Mutating a minibinder against a DUF3515 family protein

The target is a DUF3515 family protein from Microbacterium.

Target sequence: MPFRRLAAAACVLTALVLSGCSSTVSLEPAKDANNPLCAEVTVRLPDAVAGQDRRWTDAQATGAWGDPTTVLLSCGVAVPGPTAELQCVTLEGIDWLVDPKQEPWMRMTTYGRDPAVQVFVDTTKVSADAVLANTGIVSGVQSIPKTSECIAPDAEPKGFVE

Starting binder: GEKERAEEILEKFKKLAEETEPEWEALGVVEVSEEERKELEETLEAFLQIALRDPDVSPDQVVLEIWKNIRDFRVSLEEGTEFLERFVARQ

Predicted structure:
């Protein structure tokens, strides 16, 4: 009996720790990871995205989901300049430049926001649209002021719907 | 108000720190430069201010992010706790 209260408290905190400590994803922080606006992003990252459970990371301003990893997020990556080379997709008022060069992984970087947020998704396992539409990720990115936008975004969804 | 919420975060962090101390001991603490310490403290301050400002942000998430950042800088859990105690005292 004397250990019942300690056991209850330990179970709650232990469950959180066990979930986060099962396997840590080794990452490198982005160059601007210590930008205070990245804190707005990381505190809103979800416990799961597209059915993938969150994992611990060892780098500032990052998120990782899935075991093995299927979704990675970094805040503070290089802010992309204007480009005609990459497709721009808008979801929830957030412009994303889509780089498919590492298929089946797709790299998507916010446009017109400083710091920039990048998401890297294994599209054989998860829907890129489901990741980018996640309420926590959307809310976090929307906390970063928009200073420009894609020049000619299509009114129709592209790239992620299918 | 703000002091109560800051105290809640401090208490949750202390519990997490107690439970993770063996892992922290294994990881090893390093001496950080004045610049690195300021960088860490500014980051922790940002998380704490967001928590006070936005009631929809989970205290559990804030505590985990603070813990992760203290871990990333390899600073002791005791030093992290002292920072949070100073933050609470200012509220």
């Amino acid at each position: 009996m004397p250990f019942r209260r300690l056991a209850a408290a330990a179970c709650v905190l232990t469950a959180l720790v066990l979930s986060g400590c099962s396997s840590t994803v080794s990452l490198e922080p982005a160059k601007d990871a210590n930008n205070p606006l990245c804190a707005e992003v990381t505190v809103r990252l979800p416990d799961a995205v597209a059915g993938q459970d969150r994992r611990w990371t060892d780098a500032q301003a990052t998120g990782a989901w899935g075991d093995p990893t299927t979704v990675l997020l970094s805040c503070g990556v290089a802010v992309p300049g204007p480009t005609a080379e990459l497709q721009c997709v808008t979801l929830e008022g957030i412009d994303w430049l889509v780089d498919p060069k590492q298929e089946p992984w797709m790299r998507m970087t916010t446009y017109g926001r400083d710091p920039a947020v990048q998401v890297f998704v294994d599209t054989t396992k998860v829907s890129a649209d489901a990741v980018l539409a996640n309420t926590g990720i959307v809310s976090g990115v929307q906390s970063i002021p928009k200073t420009s936008e894609c020049i000619a975004p299509d009114a129709e969804p592209k790239g992620f719907v299918e | 108000g703000e002091k109560e919420r800051a105290e809640e975060i401090l208490e949750k962090f202390k519990k997490l720190a107690e439970e993770t101390e063996p892992e922290w001991e294994a990881l090893g603490v390093v001496e950080v430069s004045e610049e690195e310490r300021k960088e860490l403290e500014e980051t922790l301050e940002a998380f704490l201010q967001i928590a006070l400002r936005d009631p929809d942000v989970s205290p559990d998430q804030v505590v985990l992010e603070i813990w992760k950042n203290i871990r990333d800088f390899r600073v002791s859990l005791e030093e992290g706790t002292e920072f949070l105690e100073r933050f609470v005292a200012r509220q």

All structures and binding outcomes here are computed predictions, and none has been measured.

1. Q: What does I50L do in the binder's second helix? A: It is expected to hurt, so the starting design remains the incumbent. I50 rests against the target's A39 and E40, whereas the leucine variant cannot be placed reliably on the target. The two side chains are equally large and nonpolar, which suggests that shape matters here.

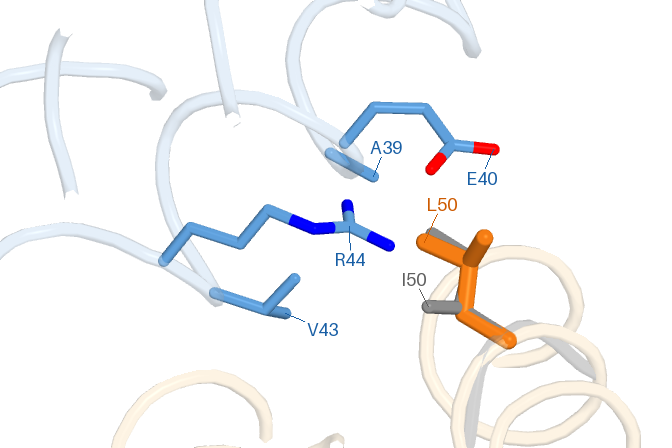
I50L, overlaid on the earlier pose near target A39, E40, V43 and R44, with the old side chain gray, the new one orange and target residues blue. Dashes in these pictures mark polar contacts in a single prediction; the description keeps to bonds found in a majority of the models.

2. Q: How does L64R, in the third helix, fare? A: It gives a better predicted binder and becomes the incumbent. Like leucine, arginine lies against target W56, probably because its long chain can cover an aromatic ring. The pose shifts: binder K68 leaves W56 for target D58 and A59, binder R71 hydrogen-bonds to the D58 backbone, and binder E39 loses contacts with target N34. The benefit may come from this rearrangement.

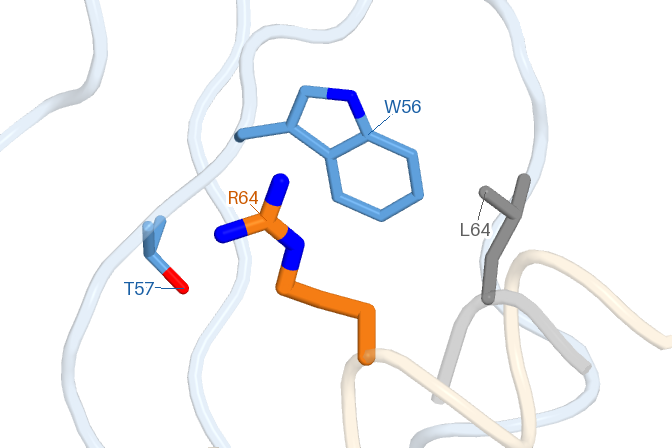
L64R beside target W56 and T57.

3. Q: What about I50W together with D60L? A: The pair is predicted to be severely damaging and is dropped. No dependable pose emerges. Binder D60 has no lasting target contact to lose, so tryptophan crowding the space by target A39 and E40 is the likelier cause, though the mutations are not separated.

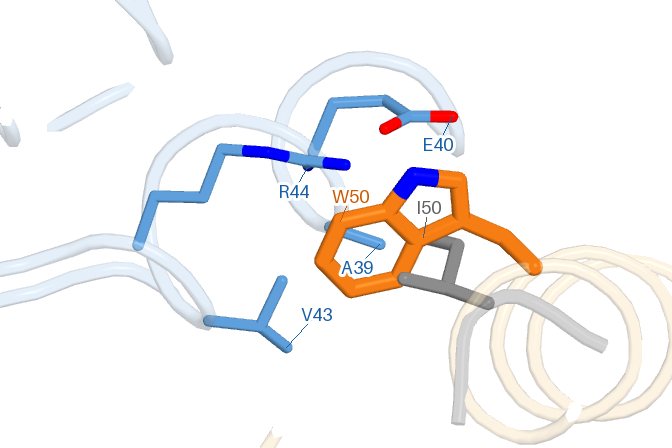
I50W, overlaid on the earlier pose near target A39, E40, V43 and R44.

4. Q: What follows from T43I with E65D? A: They are predicted to be tolerated, without gain, and the incumbent stays. Binder position 43 trades hydrogen bonds to target N34 for nonpolar contact with it. The shorter acid at 65 still touches target T42 and adds a hydrogen bond there, while binder D72 loses its backbone hydrogen bond to target Q60. Gains and losses may cancel.

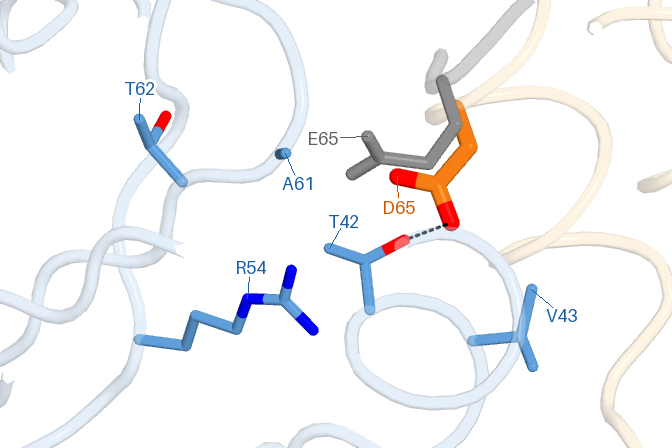
E65D among target T42, V43, R54, A61 and T62.

5. Q: How do L40Y and Q61F compare with the incumbent? A: This variant is far inferior by the score and is set aside. Binder L40 only grazes target N34, and tyrosine finds no stable partner. Binder Q61 touches target V43 and hydrogen-bonds to R54 and the T42 backbone. Phenylalanine lies against target R54 and W56 but cannot make those bonds, a plausible source of the loss.

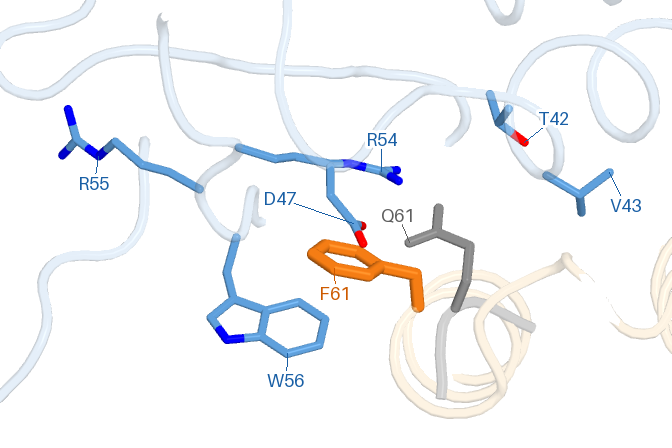
Q61F among target T42, V43, D47, R54, R55 and W56.

6. Q: And L40Y paired with K68M? A: Predicted binding is about unchanged, so neither mutation is kept. Y40 again makes no steady contact. Binder K68 hydrogen-bonds to target T57 and the T62 backbone, while methionine simply nestles against W56 and T57, perhaps making up for those bonds. That L40Y passes here points toward Q61F as the problem in trial 5.

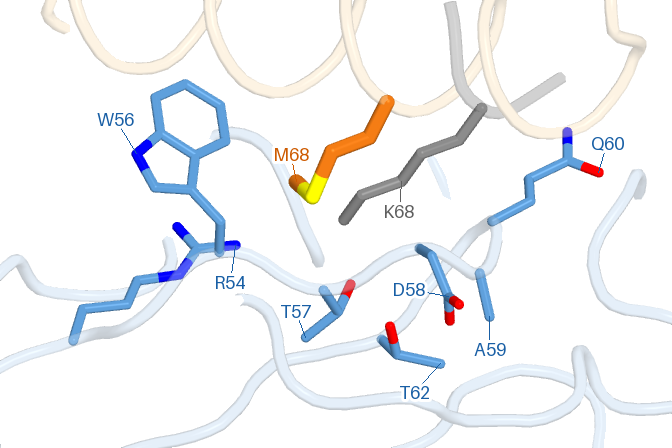
K68M among target R54, W56, T57, D58, A59, Q60 and T62.

7. Q: What happens with E42Y and Q61W? A: The result is a poorer predicted binder, and the incumbent holds. Tyrosine settles on target P36, which binder E42 only brushes. Tryptophan meets target R54 and W56 and hydrogen-bonds to D47, but gives up glutamine's bonds to R54 and the T42 backbone. Both aromatic replacements thus seem to suit this site less than an amide, although neither is tested alone.

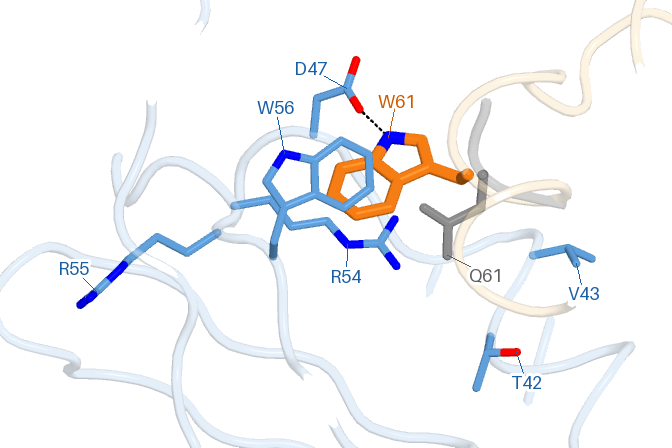
Q61W among target T42, V43, D47, R54, R55 and W56.

8. Q: What is the effect of E65I? A: It is expected to hurt badly and is discarded. Binder E65 lies against target T42, and with isoleucine the pose becomes uncertain. That contact alone hardly explains so large a loss. Since E65 forms a salt bridge with target R54 in the starting design and aspartate is tolerated in trial 4, the site may prefer an acid.

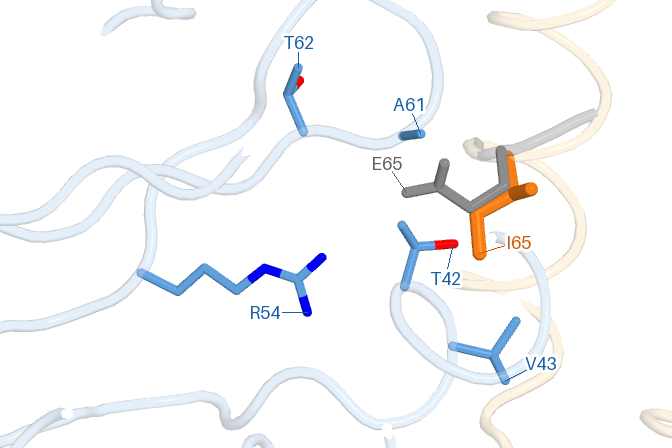
E65I, overlaid on the earlier pose near target T42, V43, R54, A61 and T62.

9. Q: Where do E39G and F47M lead? A: They yield a far better predicted binder, the new incumbent. Binder position 39 goes from a backbone hydrogen bond with target N34 to a faint touch. Methionine covers target A39 and V43, as phenylalanine did. Elsewhere, binder V57 reaches target R44, binder V62 reaches V43, and binder R64 forms a salt bridge with D47, although binder Q61 loses its bond to R54. Smaller or more flexible side chains may let the helices seat better, but the credit cannot be divided.

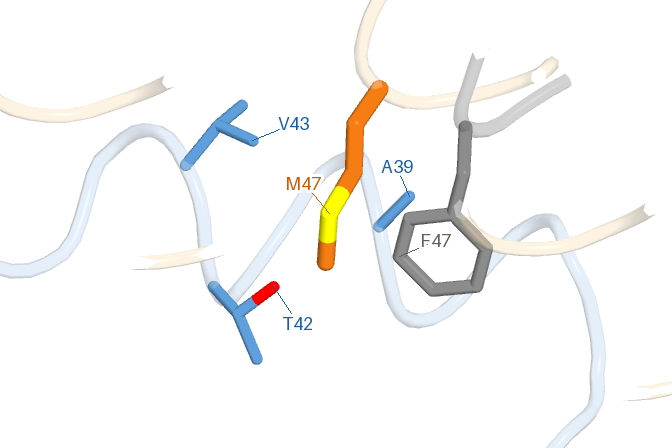
F47M beside target A39, T42 and V43.

10. Q: What does I50E bring? A: It is predicted to be highly damaging and is not retained. Isoleucine touches target A39, E40 and V43. Glutamate gains a salt bridge with target R44, but loses A39 and sits close to the like-charged E40. Repulsion and poorer nonpolar cover probably outweigh the new pairing.

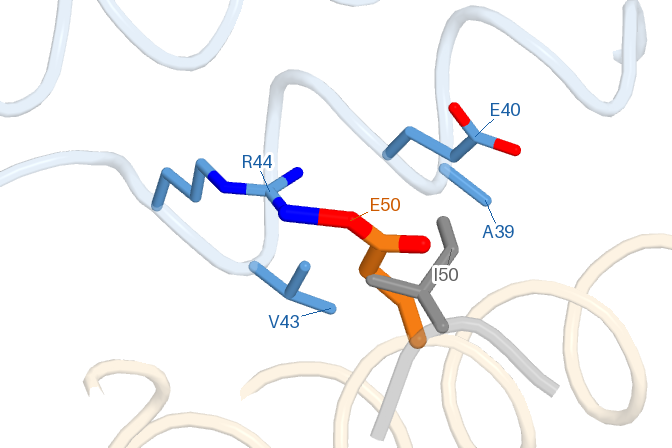
I50E among target A39, E40, V43 and R44.

11. Q: How do D72S and F73L fare at the end of the third helix? A: The variant is superior by the score and takes over as incumbent. Serine keeps contact with target A59 and Q60, hydrogen-bonds to the Q60 backbone, and removes a negative charge from beside target D58, which may be favorable. Leucine only skims target N34 and Q60, where phenylalanine leaned on Q60. Binder E36 and L40 gain backbone hydrogen bonds to N34 and binder E42 meets target P36, while the salt bridge from binder R64 to D47 disappears. Either mutation could be responsible.

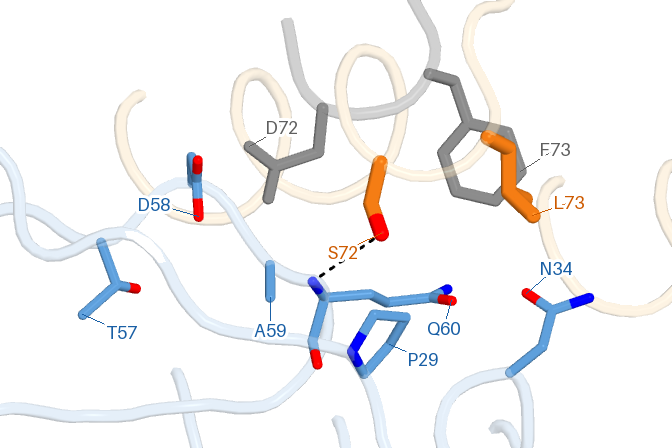
D72S and F73L among target P29, N34, T57, D58, A59 and Q60.

12. Q: What comes of M47F with L73I? A: The pair is predicted to be roughly neutral, and the incumbent is kept. Phenylalanine covers target A39 and V43 just as methionine does, and isoleucine rests on target Q60. Binder V57, V62 and E65 lose touch with V43, but E65 gains a hydrogen bond to target T42. The tolerated return of phenylalanine hints that methionine alone does not explain trial 9.

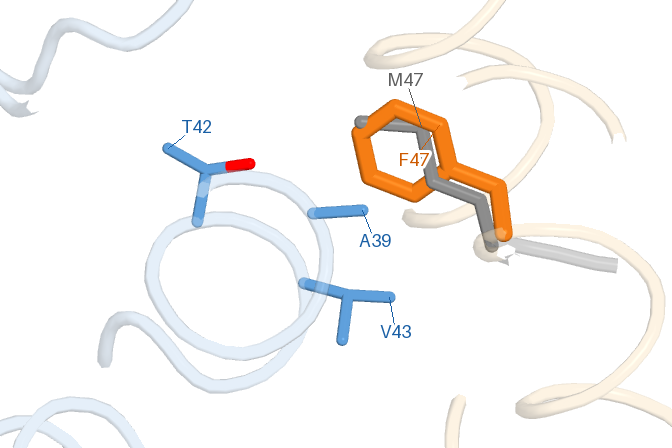
M47F beside target A39, T42 and V43.

13. Q: What about I50Y combined with E65D? A: This is a much poorer predicted binder and goes no further. Tyrosine contacts target V43 and R44 instead of reaching A39 and E40, and binder D54 loses its salt bridge with R44. Aspartate only grazes target T42 and R54, without the salt bridge that E65 makes to R54 in this incumbent. E65D is tolerated in trial 4, which casts suspicion on tyrosine, but the background differs and both may contribute.

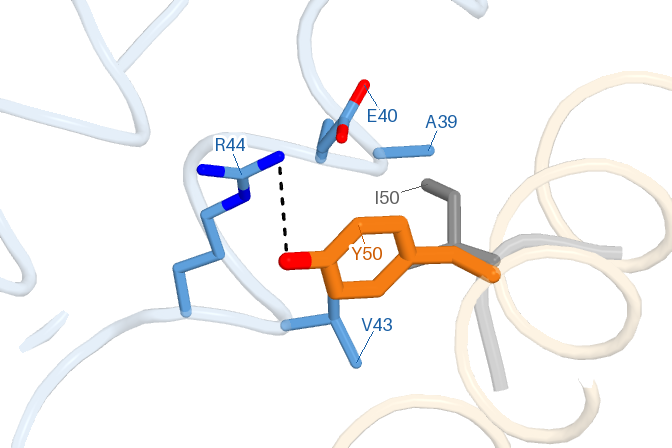
I50Y among target A39, E40, V43 and R44.

14. Q: What does E35D do in the second helix? A: It is expected neither to help nor to hurt, so the incumbent stands. Either acid makes only glancing contact with target N34, and shortening so peripheral a side chain presumably matters little.

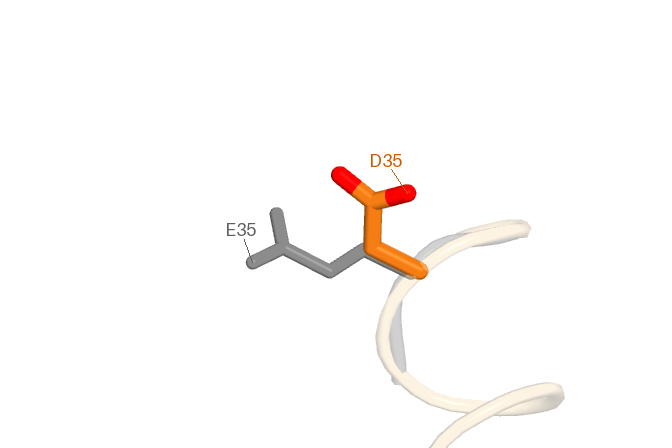
E35D, with no target residue near enough to be drawn.

15. Q: How do M47I and L73Q fare? A: They are predicted to be very damaging and are rejected. Isoleucine still touches target A39 and V43, and glutamine hydrogen-bonds to target Q60. However, binder E36 and L40 lose their backbone bonds to target N34, and binder E42 leaves P36. Isoleucine's branching near the backbone may displace the second helix, or a polar residue may suit position 73 poorly; the pair does not distinguish these.

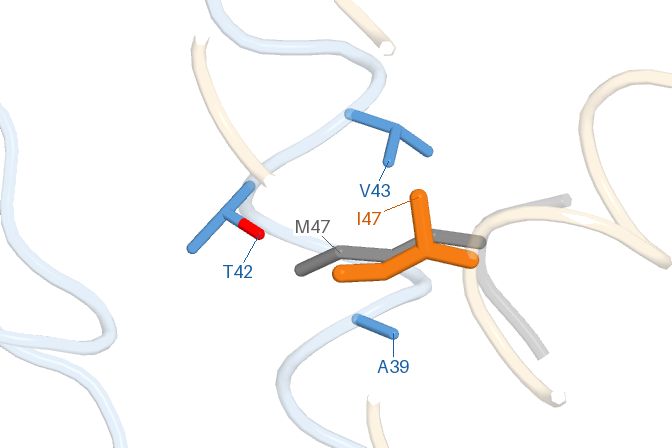
M47I beside target A39, T42 and V43.

The best design is the incumbent from trial 11, carrying E39G, F47M, L64R, D72S and F73L. It is a far better predicted binder than the start, with a confidently modelled interface.

Final binder: GEKERAEEILEKFKKLAEETEPEWEALGVVEVSEEERKGLEETLEAMLQIALRDPDVSPDQVVREIWKNIRSLRVSLEEGTEFLERFVARQ

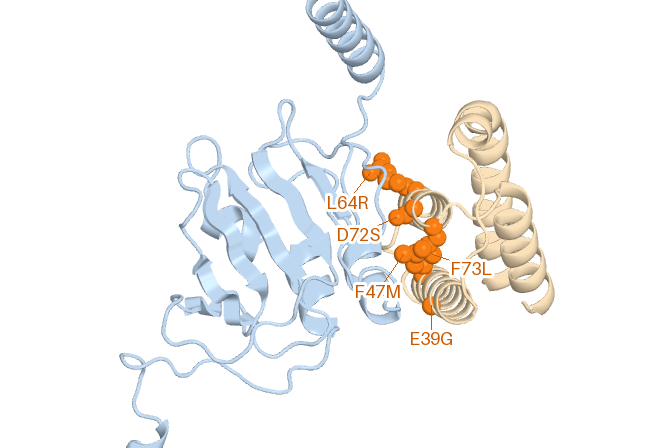
The whole final complex, with the target pale blue, the binder pale orange and side chains that differ from the start as orange spheres.

What does this target want? The predictions favor nonpolar cover for its A39 and V43: methionine or phenylalanine at binder position 47 and isoleucine at 50, with binder V57 and V62 also meeting V43. Around that patch they favor polar partners: binder R53 and D54 for target E40 and R44, glutamine at 61 for the target's backbone and R54, and an acid at 65 near R54.

Along the third helix, the favored design sets R64 and W67 against target W56, with K68 or a tolerated methionine by target T57. Near target Q60, it pairs a small, uncharged S72 with nonpolar L73. In the second helix, it has G39 and backbone hydrogen bonds to target N34.

The predictions argue against every replacement tried for I50, even leucine, and against isoleucine at 65. Aromatics at 61 and the M47I and L73Q combination also look best avoided, though that evidence comes only from paired mutations.